A methionine near the end of a helix is the landmark of this site, with several binder side chains gathered around it. It belongs to our target, a DUF2188 domain-containing protein from a Candidatus Competibacteraceae bacterium. Our binder is a nanobody. None of these designs has been made or tested, so structures and binding effects alike are predictions.

Here is the target: MKTFEQQYPNLTAWIRMYDGWIAIGRDEMSHSLVRVLSPGGLVWESRKTYKSIDDALADADRAVAAEVATY

And here is the starting nanobody: QVQLVESGGGLVQAGGSLRLSCAASGFTERILVNAWYRQAPGKEREWVAAIRTKRAKTKYADSVKGRFTISRDNAKNTVYLQMNSLKPEDTAVYYCYVNATDVYWGQGTQVTVSA

Co-folded model of the target and the binder:
Amino acid sequence: MKTFEQQYPNLTAWIRMYDGWIAIGRDEMSHSLVRVLSPGGLVWESRKTYKSIDDALADADRAVAAEVATY
Amino acid sequence: QVQLVESGGGLVQAGGSLRLSCAASGFTERILVNAWYRQAPGKEREWVAAIRTKRAKTKYADSVKGRFTISRDNAKNTVYLQMNSLKPEDTAVYYCYVNATDVYWGQGTQVTVSA
Repeated sequence: MKTFEQQYPNLTAWIRMYDGWIAIGRDEMSHSLVRVLSPGGLVWESRKTYKSIDDALADADRAVAAEVATY
Repeated sequence: QVQLVESGGGLVQAGGSLRLSCAASGFTERILVNAWYRQAPGKEREWVAAIRTKRAKTKYADSVKGRFTISRDNAKNTVYLQMNSLKPEDTAVYYCYVNATDVYWGQGTQVTVSA
């Protein structure tokens, strides 16, 4: 069984090294299941229906990988 | 073909110093983050220190701040962990970690700090 850090290395780096955070869950203001955020605002948000929260986090992990590769 | 080669571990008395090295080769994607983790017997592997390869931004676990320093030699593609003021509770296997989109781990090097 992989830990969160092993399964989602780019989300881990986002939080630890890039001063970012992740929001999970919908509310009145946010209809996406997962959002990737920075002090500069929203970087990415989920746009699909997922069979599991793990699938949504994997999608977010790929999005962060693409984002930080440009930095 | 990716290879991480760790070195520098050993036995040292409390208060002493060690310098760990991790030489990386065979990567086709850019290394974004280097880090060190450690695992003491019967405990979970825990993060110790990390460095972003661009801009050399560093972060440390609270337990090692002020005593450990992570650094990187970009020309040699090698990351270091300078460990000063070592304590018996620093005894662990230390693992090199590389994030280059995917995650890669070294095989570990033993650090033993005697009282």

We number each chain sequentially, without an antibody scheme. At the start, the nanobody's Val33, Ala50, Arg52 and Lys59 surround that methionine, Met17, while its Lys57 and Lys59 form salt bridges with target Asp19. Its CDR3 loop meets target Pro9 and Asn10. Each mutant is built on, and compared with, the best nanobody so far, our working design.

## Mutant 1: positions 99, 101 and 103

Asparagine 99 to aspartate, threonine 101 to isoleucine and valine 103 to proline are together predicted to be damaging. The original residues hydrogen-bond to target Pro9 and Asn10 and rest against the proline ring. The mutant cannot be placed reliably, but added charge and a stiffer backbone may disturb this fit. We keep the starting design.

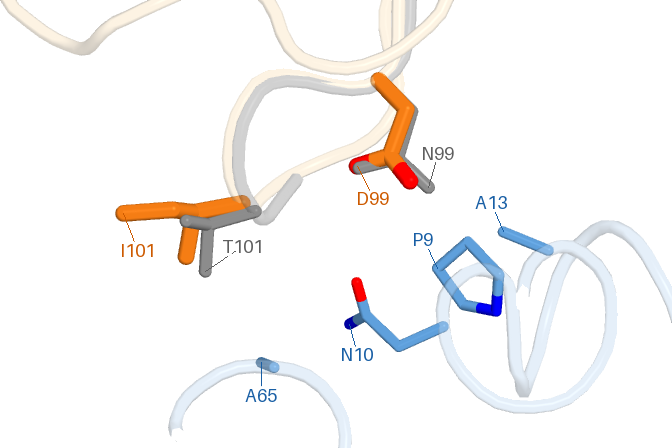
Asparagine 99 to aspartate and threonine 101 to isoleucine are overlaid on the earlier pose, with old side chains gray, new ones orange, and target Pro9 and Asn10 blue. Here and below, any dashes link polar atoms that lie close in one sampled model; some don't hold up in repeat predictions, and the text doesn't count them.

## Mutant 2: positions 59 and 101

With lysine 59 to arginine and threonine 101 to glycine, the nanobody is predicted to bind more tightly. Arg59 retains the contacts with target Met17 and Asp19, and now also lies against target Arg16 and hydrogen-bonds to its backbone. Gly101 preserves a backbone hydrogen bond to target Asn10. Arginine's broader polar head may outweigh the loss of binder Tyr37's hydrogen bond to Arg16. Both substitutions go forward.

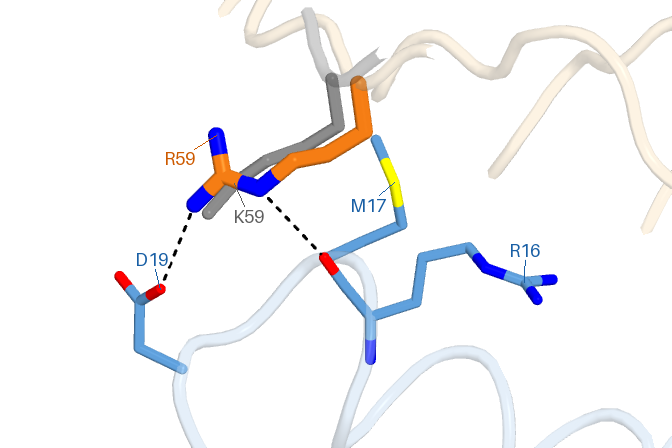
Lysine 59 to arginine, beside target Arg16, Met17 and Asp19.

## Mutant 3: positions 54 and 101

Lysine 54 to asparagine with glycine 101 to lysine is predicted to destabilize the complex severely. Lys54 normally lies against target Tyr71 and bonds to its backbone. Without a dependable pose, we can only suspect that asparagine falls short or that the new lysine crowds target Asn10.

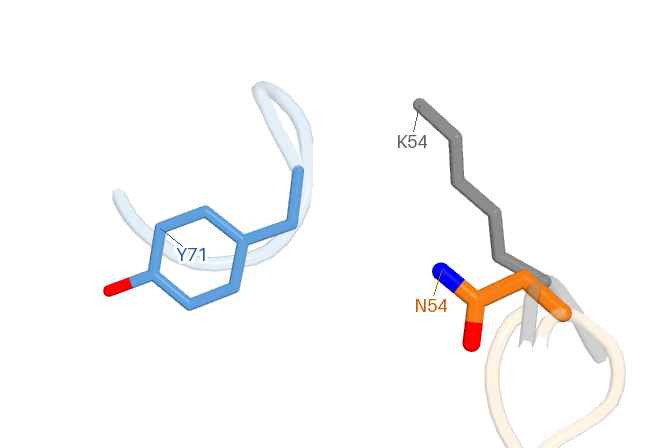
Lysine 54 to asparagine, near target Tyr71.

## Mutant 4: positions 32 and 99

Next come leucine 32 to histidine and asparagine 99 to leucine, a pair predicted to be advantageous. His32 maintains the packing against target Val68 and Ala69. Leu99 exchanges a hydrogen bond to target Asn10 for packing, and binder Arg30 gains a bond to the backbone of target Tyr71. Leucine may be easier to bury here than a polar amide. This becomes the working design.

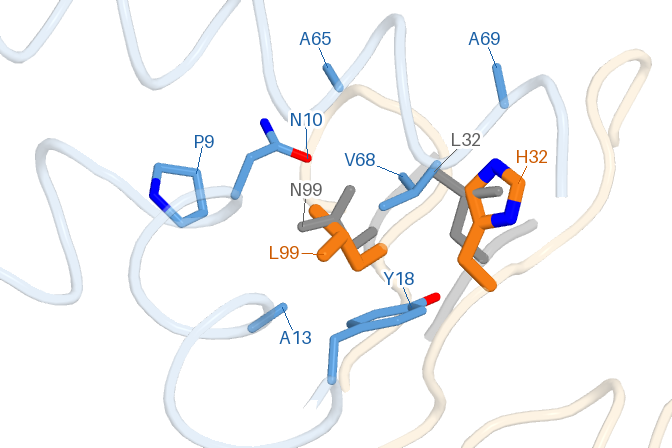
Leucine 32 to histidine and asparagine 99 to leucine, with target Asn10, Val68 and Ala69.

## Mutant 5: positions 56, 102 and 103

Combine alanine 56 to glycine, aspartate 102 to arginine and valine 103 to serine, and binding is far less likely, by the model. Of the original residues, only Val103 steadily touches the target, at Pro9. No trustworthy pose emerges, so the cause stays open.

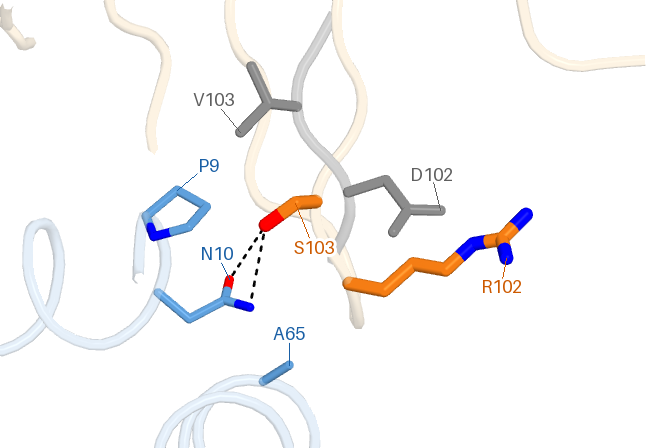
Valine 103 to serine and aspartate 102 to arginine, near target Pro9 and Asn10.

## Mutant 6: positions 30 and 103

The mutant carrying arginine 30 to valine and valine 103 to threonine is predicted to bind much more weakly. Valine cannot supply arginine's hydrogen bond to the backbone of target Tyr71. Thr103 still meets target Pro9, but binder Leu99 and Gly101 both let go of target Asn10, suggesting that CDR3 shifts.

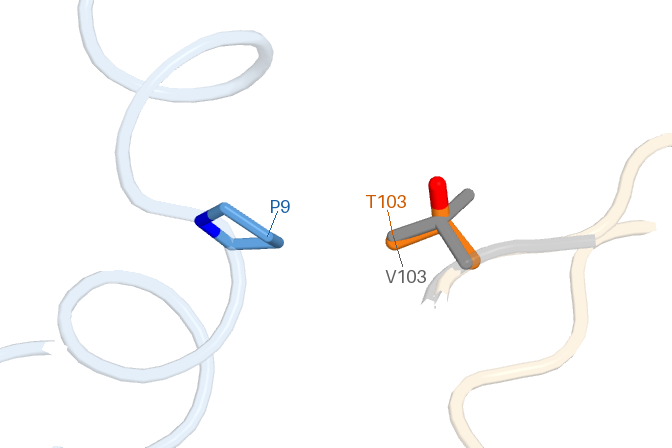
Valine 103 to threonine, against target Pro9.

## Mutant 7: positions 50 and 97

Alanine 50 to serine plus tyrosine 97 to asparagine is predicted to be highly damaging. Ala50 sits against target Met17, and Tyr97 grazes target Pro9. The new arrangement is uncertain, though small polar groups may suit these nonpolar partners poorly.

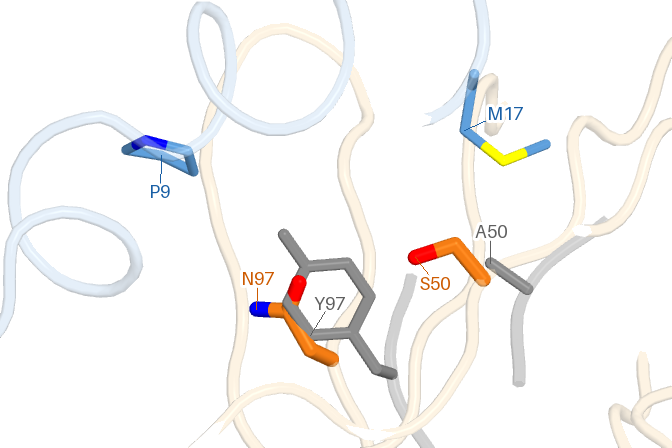
Alanine 50 to serine and tyrosine 97 to asparagine, with target Pro9 and Met17.

## Mutant 8: positions 32 and 50

After histidine 32 to tryptophan and alanine 50 to asparagine, the model finds binding much less likely and offers no convincing pose. His32 fits against target Val68 and Ala69, and Ala50 against target Met17. Both replacements are larger, so crowding is plausible.

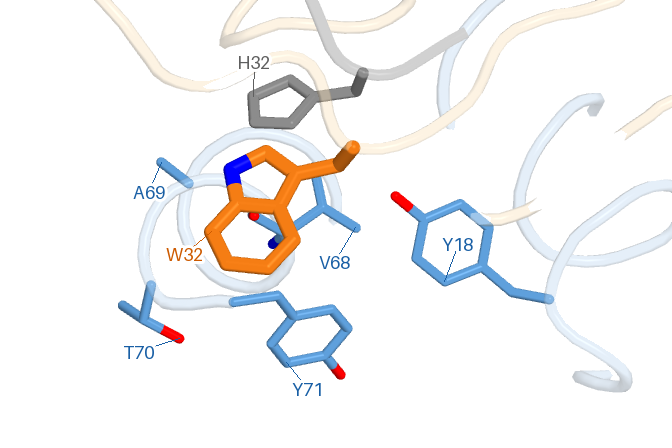
Histidine 32 to tryptophan, near target Val68, Ala69 and Tyr71.

## Mutant 9: positions 51 and 99

Isoleucine 51 to alanine and leucine 99 to methionine are predicted to destabilize the complex greatly. Met99 actually extends its packing beyond target Asn10 to Ala13 and Val68, and binder Val33 and Arg52 gain contacts too. However, binder Gly101 loses its bond to Asn10. Position 51 only skims target Met17 either way, so isoleucine may matter more for supporting the nanobody's own fold.

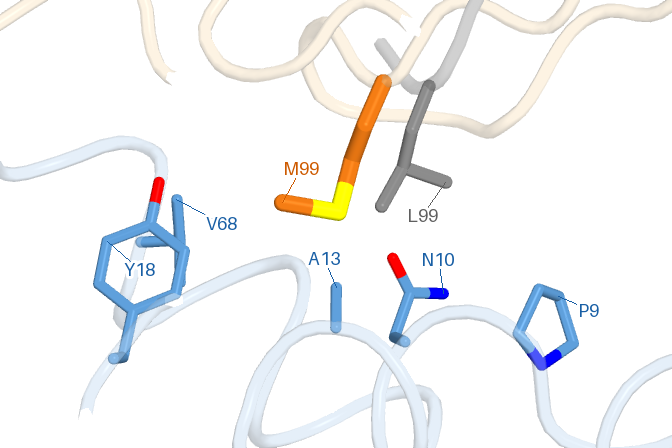
Leucine 99 to methionine, among target Asn10, Ala13 and Val68.

## Mutant 10: positions 55, 57 and 103

Now take arginine 55 to aspartate, lysine 57 to leucine and valine 103 to serine: these are predicted to stabilize the complex. The local contacts don't explain why. Position 55 still has no steady partner, Leu57 gives up the salt bridge to target Asp19 and merely brushes Met17, and Ser103 leaves target Pro9 for a faint touch on Asn10.

The benefit may come from the interface resettling. Binder His32 gains a hydrogen bond to the backbone of target Val68 and packing against Tyr71, while binder Val33 moves from target Met17 to Ala13. In exchange, binder Tyr37 loses a bond to target Glu5, and binder Arg52 its packing on Met17. All three substitutions enter the working design.

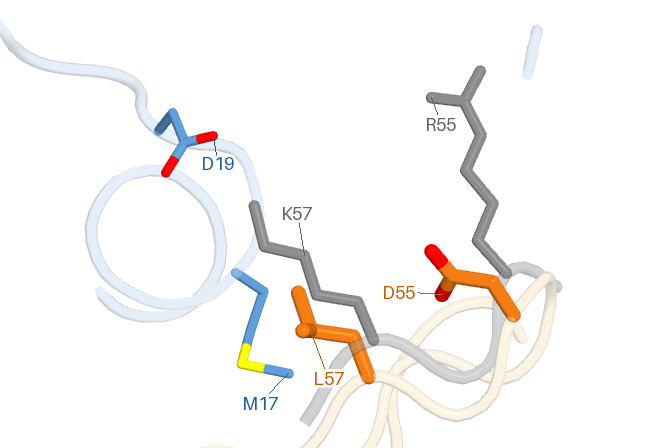
Lysine 57 to leucine and arginine 55 to aspartate, with target Met17 and Asp19.

## Mutant 11: positions 30 and 57

For arginine 30 to tryptophan with leucine 57 to asparagine, the prediction is much weaker binding. Position 30 loses a marginal contact with target Tyr71, while position 57 still brushes target Met17. Such small changes leave the large drop unexplained.

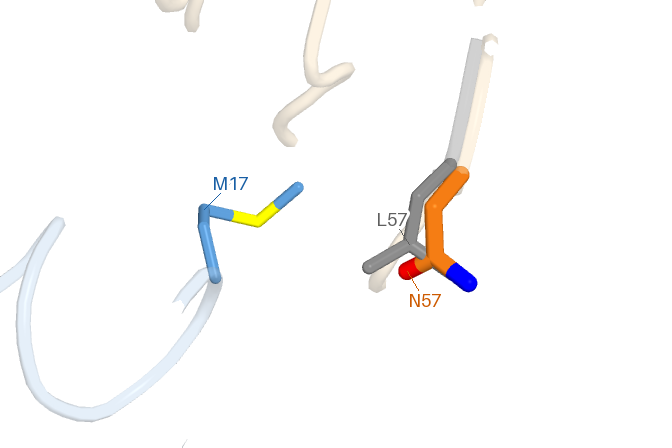
Leucine 57 to asparagine, beside target Met17.

## Mutant 12: positions 52 and 101

Arginine 52 to valine and glycine 101 to valine are predicted to be very damaging. Arg52 bonds to the backbone of target Met17 and leans on Tyr18, while Gly101 skims target Ala65 and Ala69. The pose is unresolved, but valine may be too short and nonpolar at 52, and too bulky at 101.

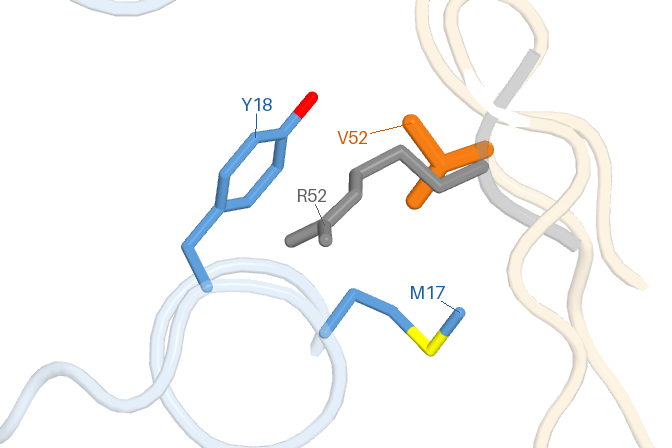
Arginine 52 to valine, near target Met17 and Tyr18.

## Mutant 13: positions 97 and 99

With tyrosine 97 to phenylalanine and leucine 99 to lysine, the nanobody is far less likely to bind, by the model. Tyr97 by now hydrogen-bonds to target Asn10 and the Pro9 backbone, and Leu99 nestles among target Asn10, Ala65 and Val68. The mutant's placement is unreliable, but losing the hydroxyl or burying a charge could each be costly.

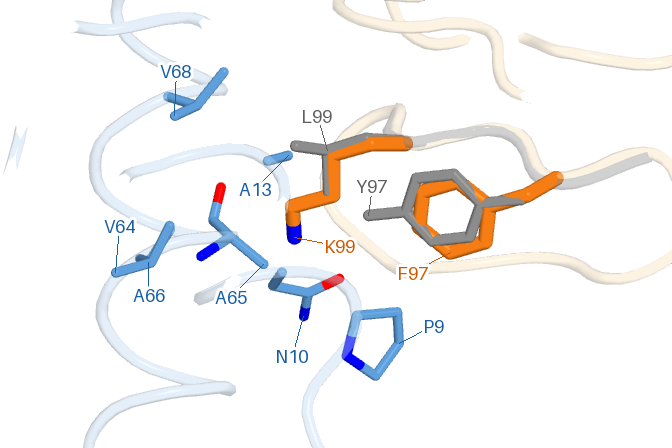
Tyrosine 97 to phenylalanine and leucine 99 to lysine, overlaid on the earlier pose with target Pro9, Asn10, Ala65 and Val68.

## Mutant 14: positions 52 and 59

Pairing arginine 52 to glutamine with arginine 59 to lysine is predicted to destabilize the complex sharply. Both arginines engage target Met17, and Arg52 also covers target Tyr18. The shorter replacements may not reproduce those contacts, although we have no firm pose to check.

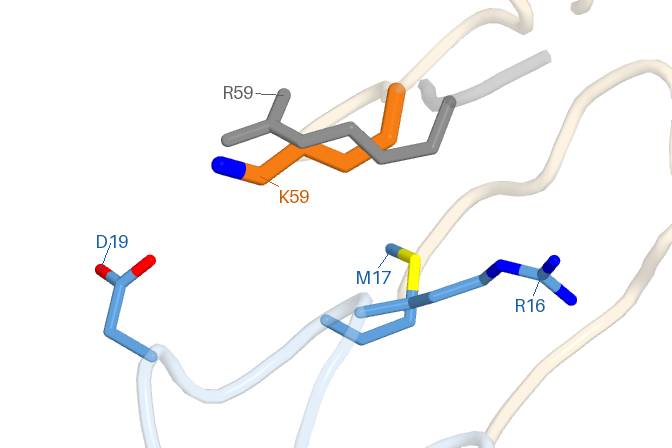
Arginine 59 to lysine, with target Arg16, Met17 and Asp19.

## Mutant 15: positions 32 and 103

Histidine 32 to glutamate and serine 103 to histidine give a mutant predicted to bind more weakly. Glu32 still touches target Val68 but loses the bond to its backbone and the packing against Tyr71. His103 gains packing on target Pro9 and Asn10 and a hydrogen bond to the latter, and binder Lys54 bonds to the Tyr71 backbone. These gains apparently cannot compensate, perhaps because charged glutamate lacks histidine's hydrogen-bond donor.

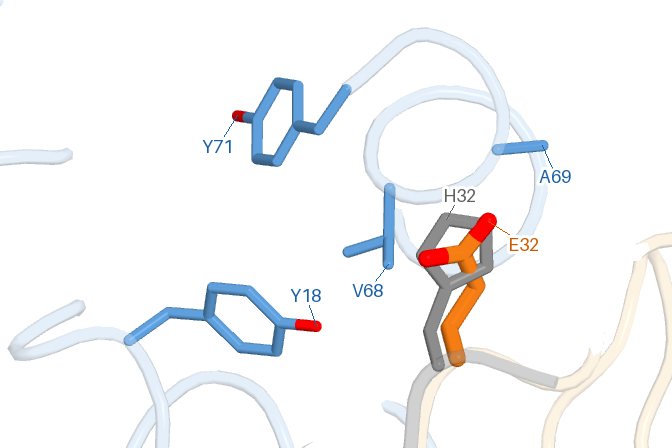
Histidine 32 to glutamate, beside target Val68 and Tyr71.

## Mutant 16: positions 99 and 101

We turn to leucine 99 to isoleucine and glycine 101 to aspartate, predicted to be severely damaging. Both positions lose touch with target Ala65. Binder His32 and Tyr97 lose their bonds to the target backbone, and binder Val33 leaves target Ala13. Altered branching or a new charge may be prying the surfaces apart.

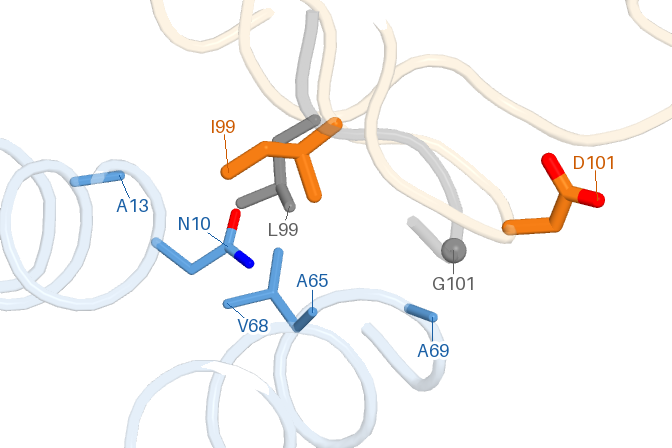
Leucine 99 to isoleucine and glycine 101 to aspartate, near target Asn10, Ala65, Val68 and Ala69.

## Mutant 17: positions 30, 59 and 97

Together, arginine 30 to isoleucine, arginine 59 to tyrosine and tyrosine 97 to methionine are predicted to weaken binding greatly. Ile30 has no steady partner, and Tyr59 swaps target Met17 for packing and a hydrogen bond at Arg16. Met97 keeps the packing on target Pro9 but none of tyrosine's hydrogen bonds. Despite new packing elsewhere, binder His32 and Val33 lose contacts, which may add to the cost.

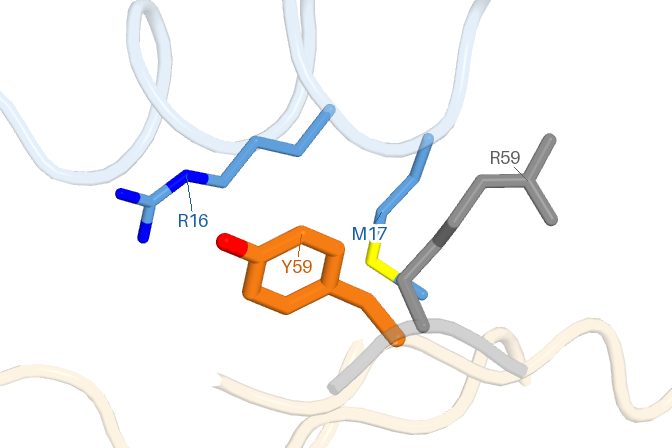
Arginine 59 to tyrosine, with target Arg16 and Met17.

## Mutant 18: positions 33 and 101

Valine 33 to lysine with glycine 101 to aspartate makes binding far less likely, by the model. Val33 rests on target Ala13 and Tyr18, and Gly101 lies close to target Ala65 and Ala69. No clear pose results, but these largely nonpolar surroundings probably accommodate charges poorly.

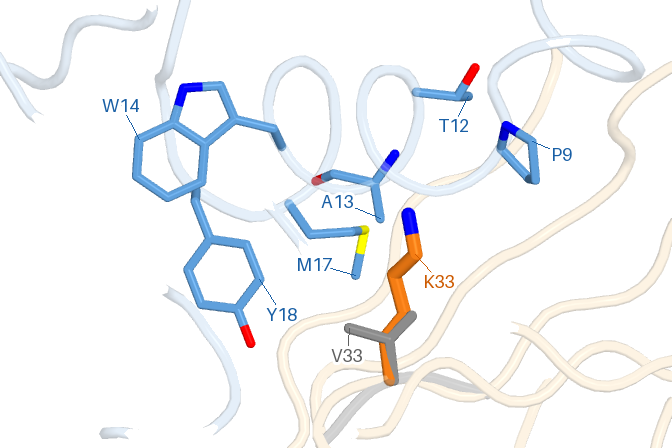
Valine 33 to lysine, overlaid on the earlier pose near target Ala13, Met17 and Tyr18.

## What this target wants

The best design overall is mutant 10, predicted to bind much more tightly than the start. Its acquired residues are His32, Asp55, Leu57, Arg59, Leu99, Gly101 and Ser103.

Here is its sequence: QVQLVESGGGLVQAGGSLRLSCAASGFTERIHVNAWYRQAPGKEREWVAAIRTKDALTRYADSVKGRFTISRDNAKNTVYLQMNSLKPEDTAVYYCYVLAGDSYWGQGTQVTVSA

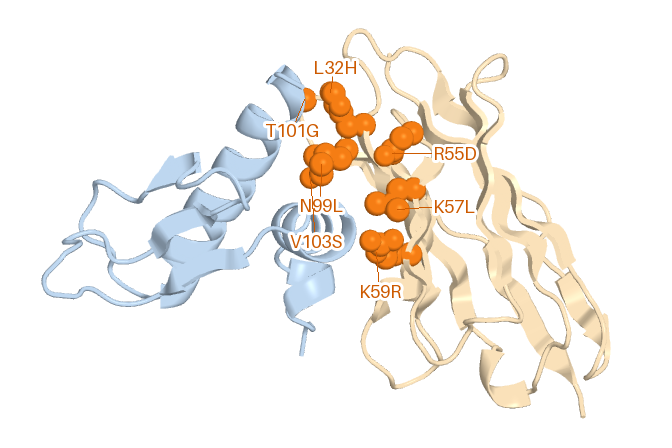
The whole final complex, with the target pale blue, the binder pale orange and side chains that differ from the start as orange spheres.

Every mutant combines substitutions, so lessons about single positions are inferences. Around target Ala13, Met17 and Tyr18, the predictions favor compact nonpolar binder residues, Val33 and Ala50, alongside arginines at 52 and 59. At target Val68 and Tyr71, they favor a modest ring that can donate a hydrogen bond, the binder's His32. Across target Pro9, Asn10 and Ala65, they favor a CDR3 with tyrosine's ring and hydroxyl at 97, leucine's particular shape at 99 and glycine at 101.

The nanobody's framework completes the modelled interface: Tyr37, Glu44, Arg45, Trp47 and Trp105 hold the target's N-terminal stretch. The salt bridge from binder position 57 appears dispensable, whereas Arg30 and Lys54 seem worth keeping despite their limited final contacts.

The predictions disfavor charge at binder positions 32, 33 and 99, bulky or charged residues at 101, and larger or polar residues at 50. Above all, they favor a close fit that preserves hydrogen bonds to the target's backbone, even over designs that add contacts elsewhere.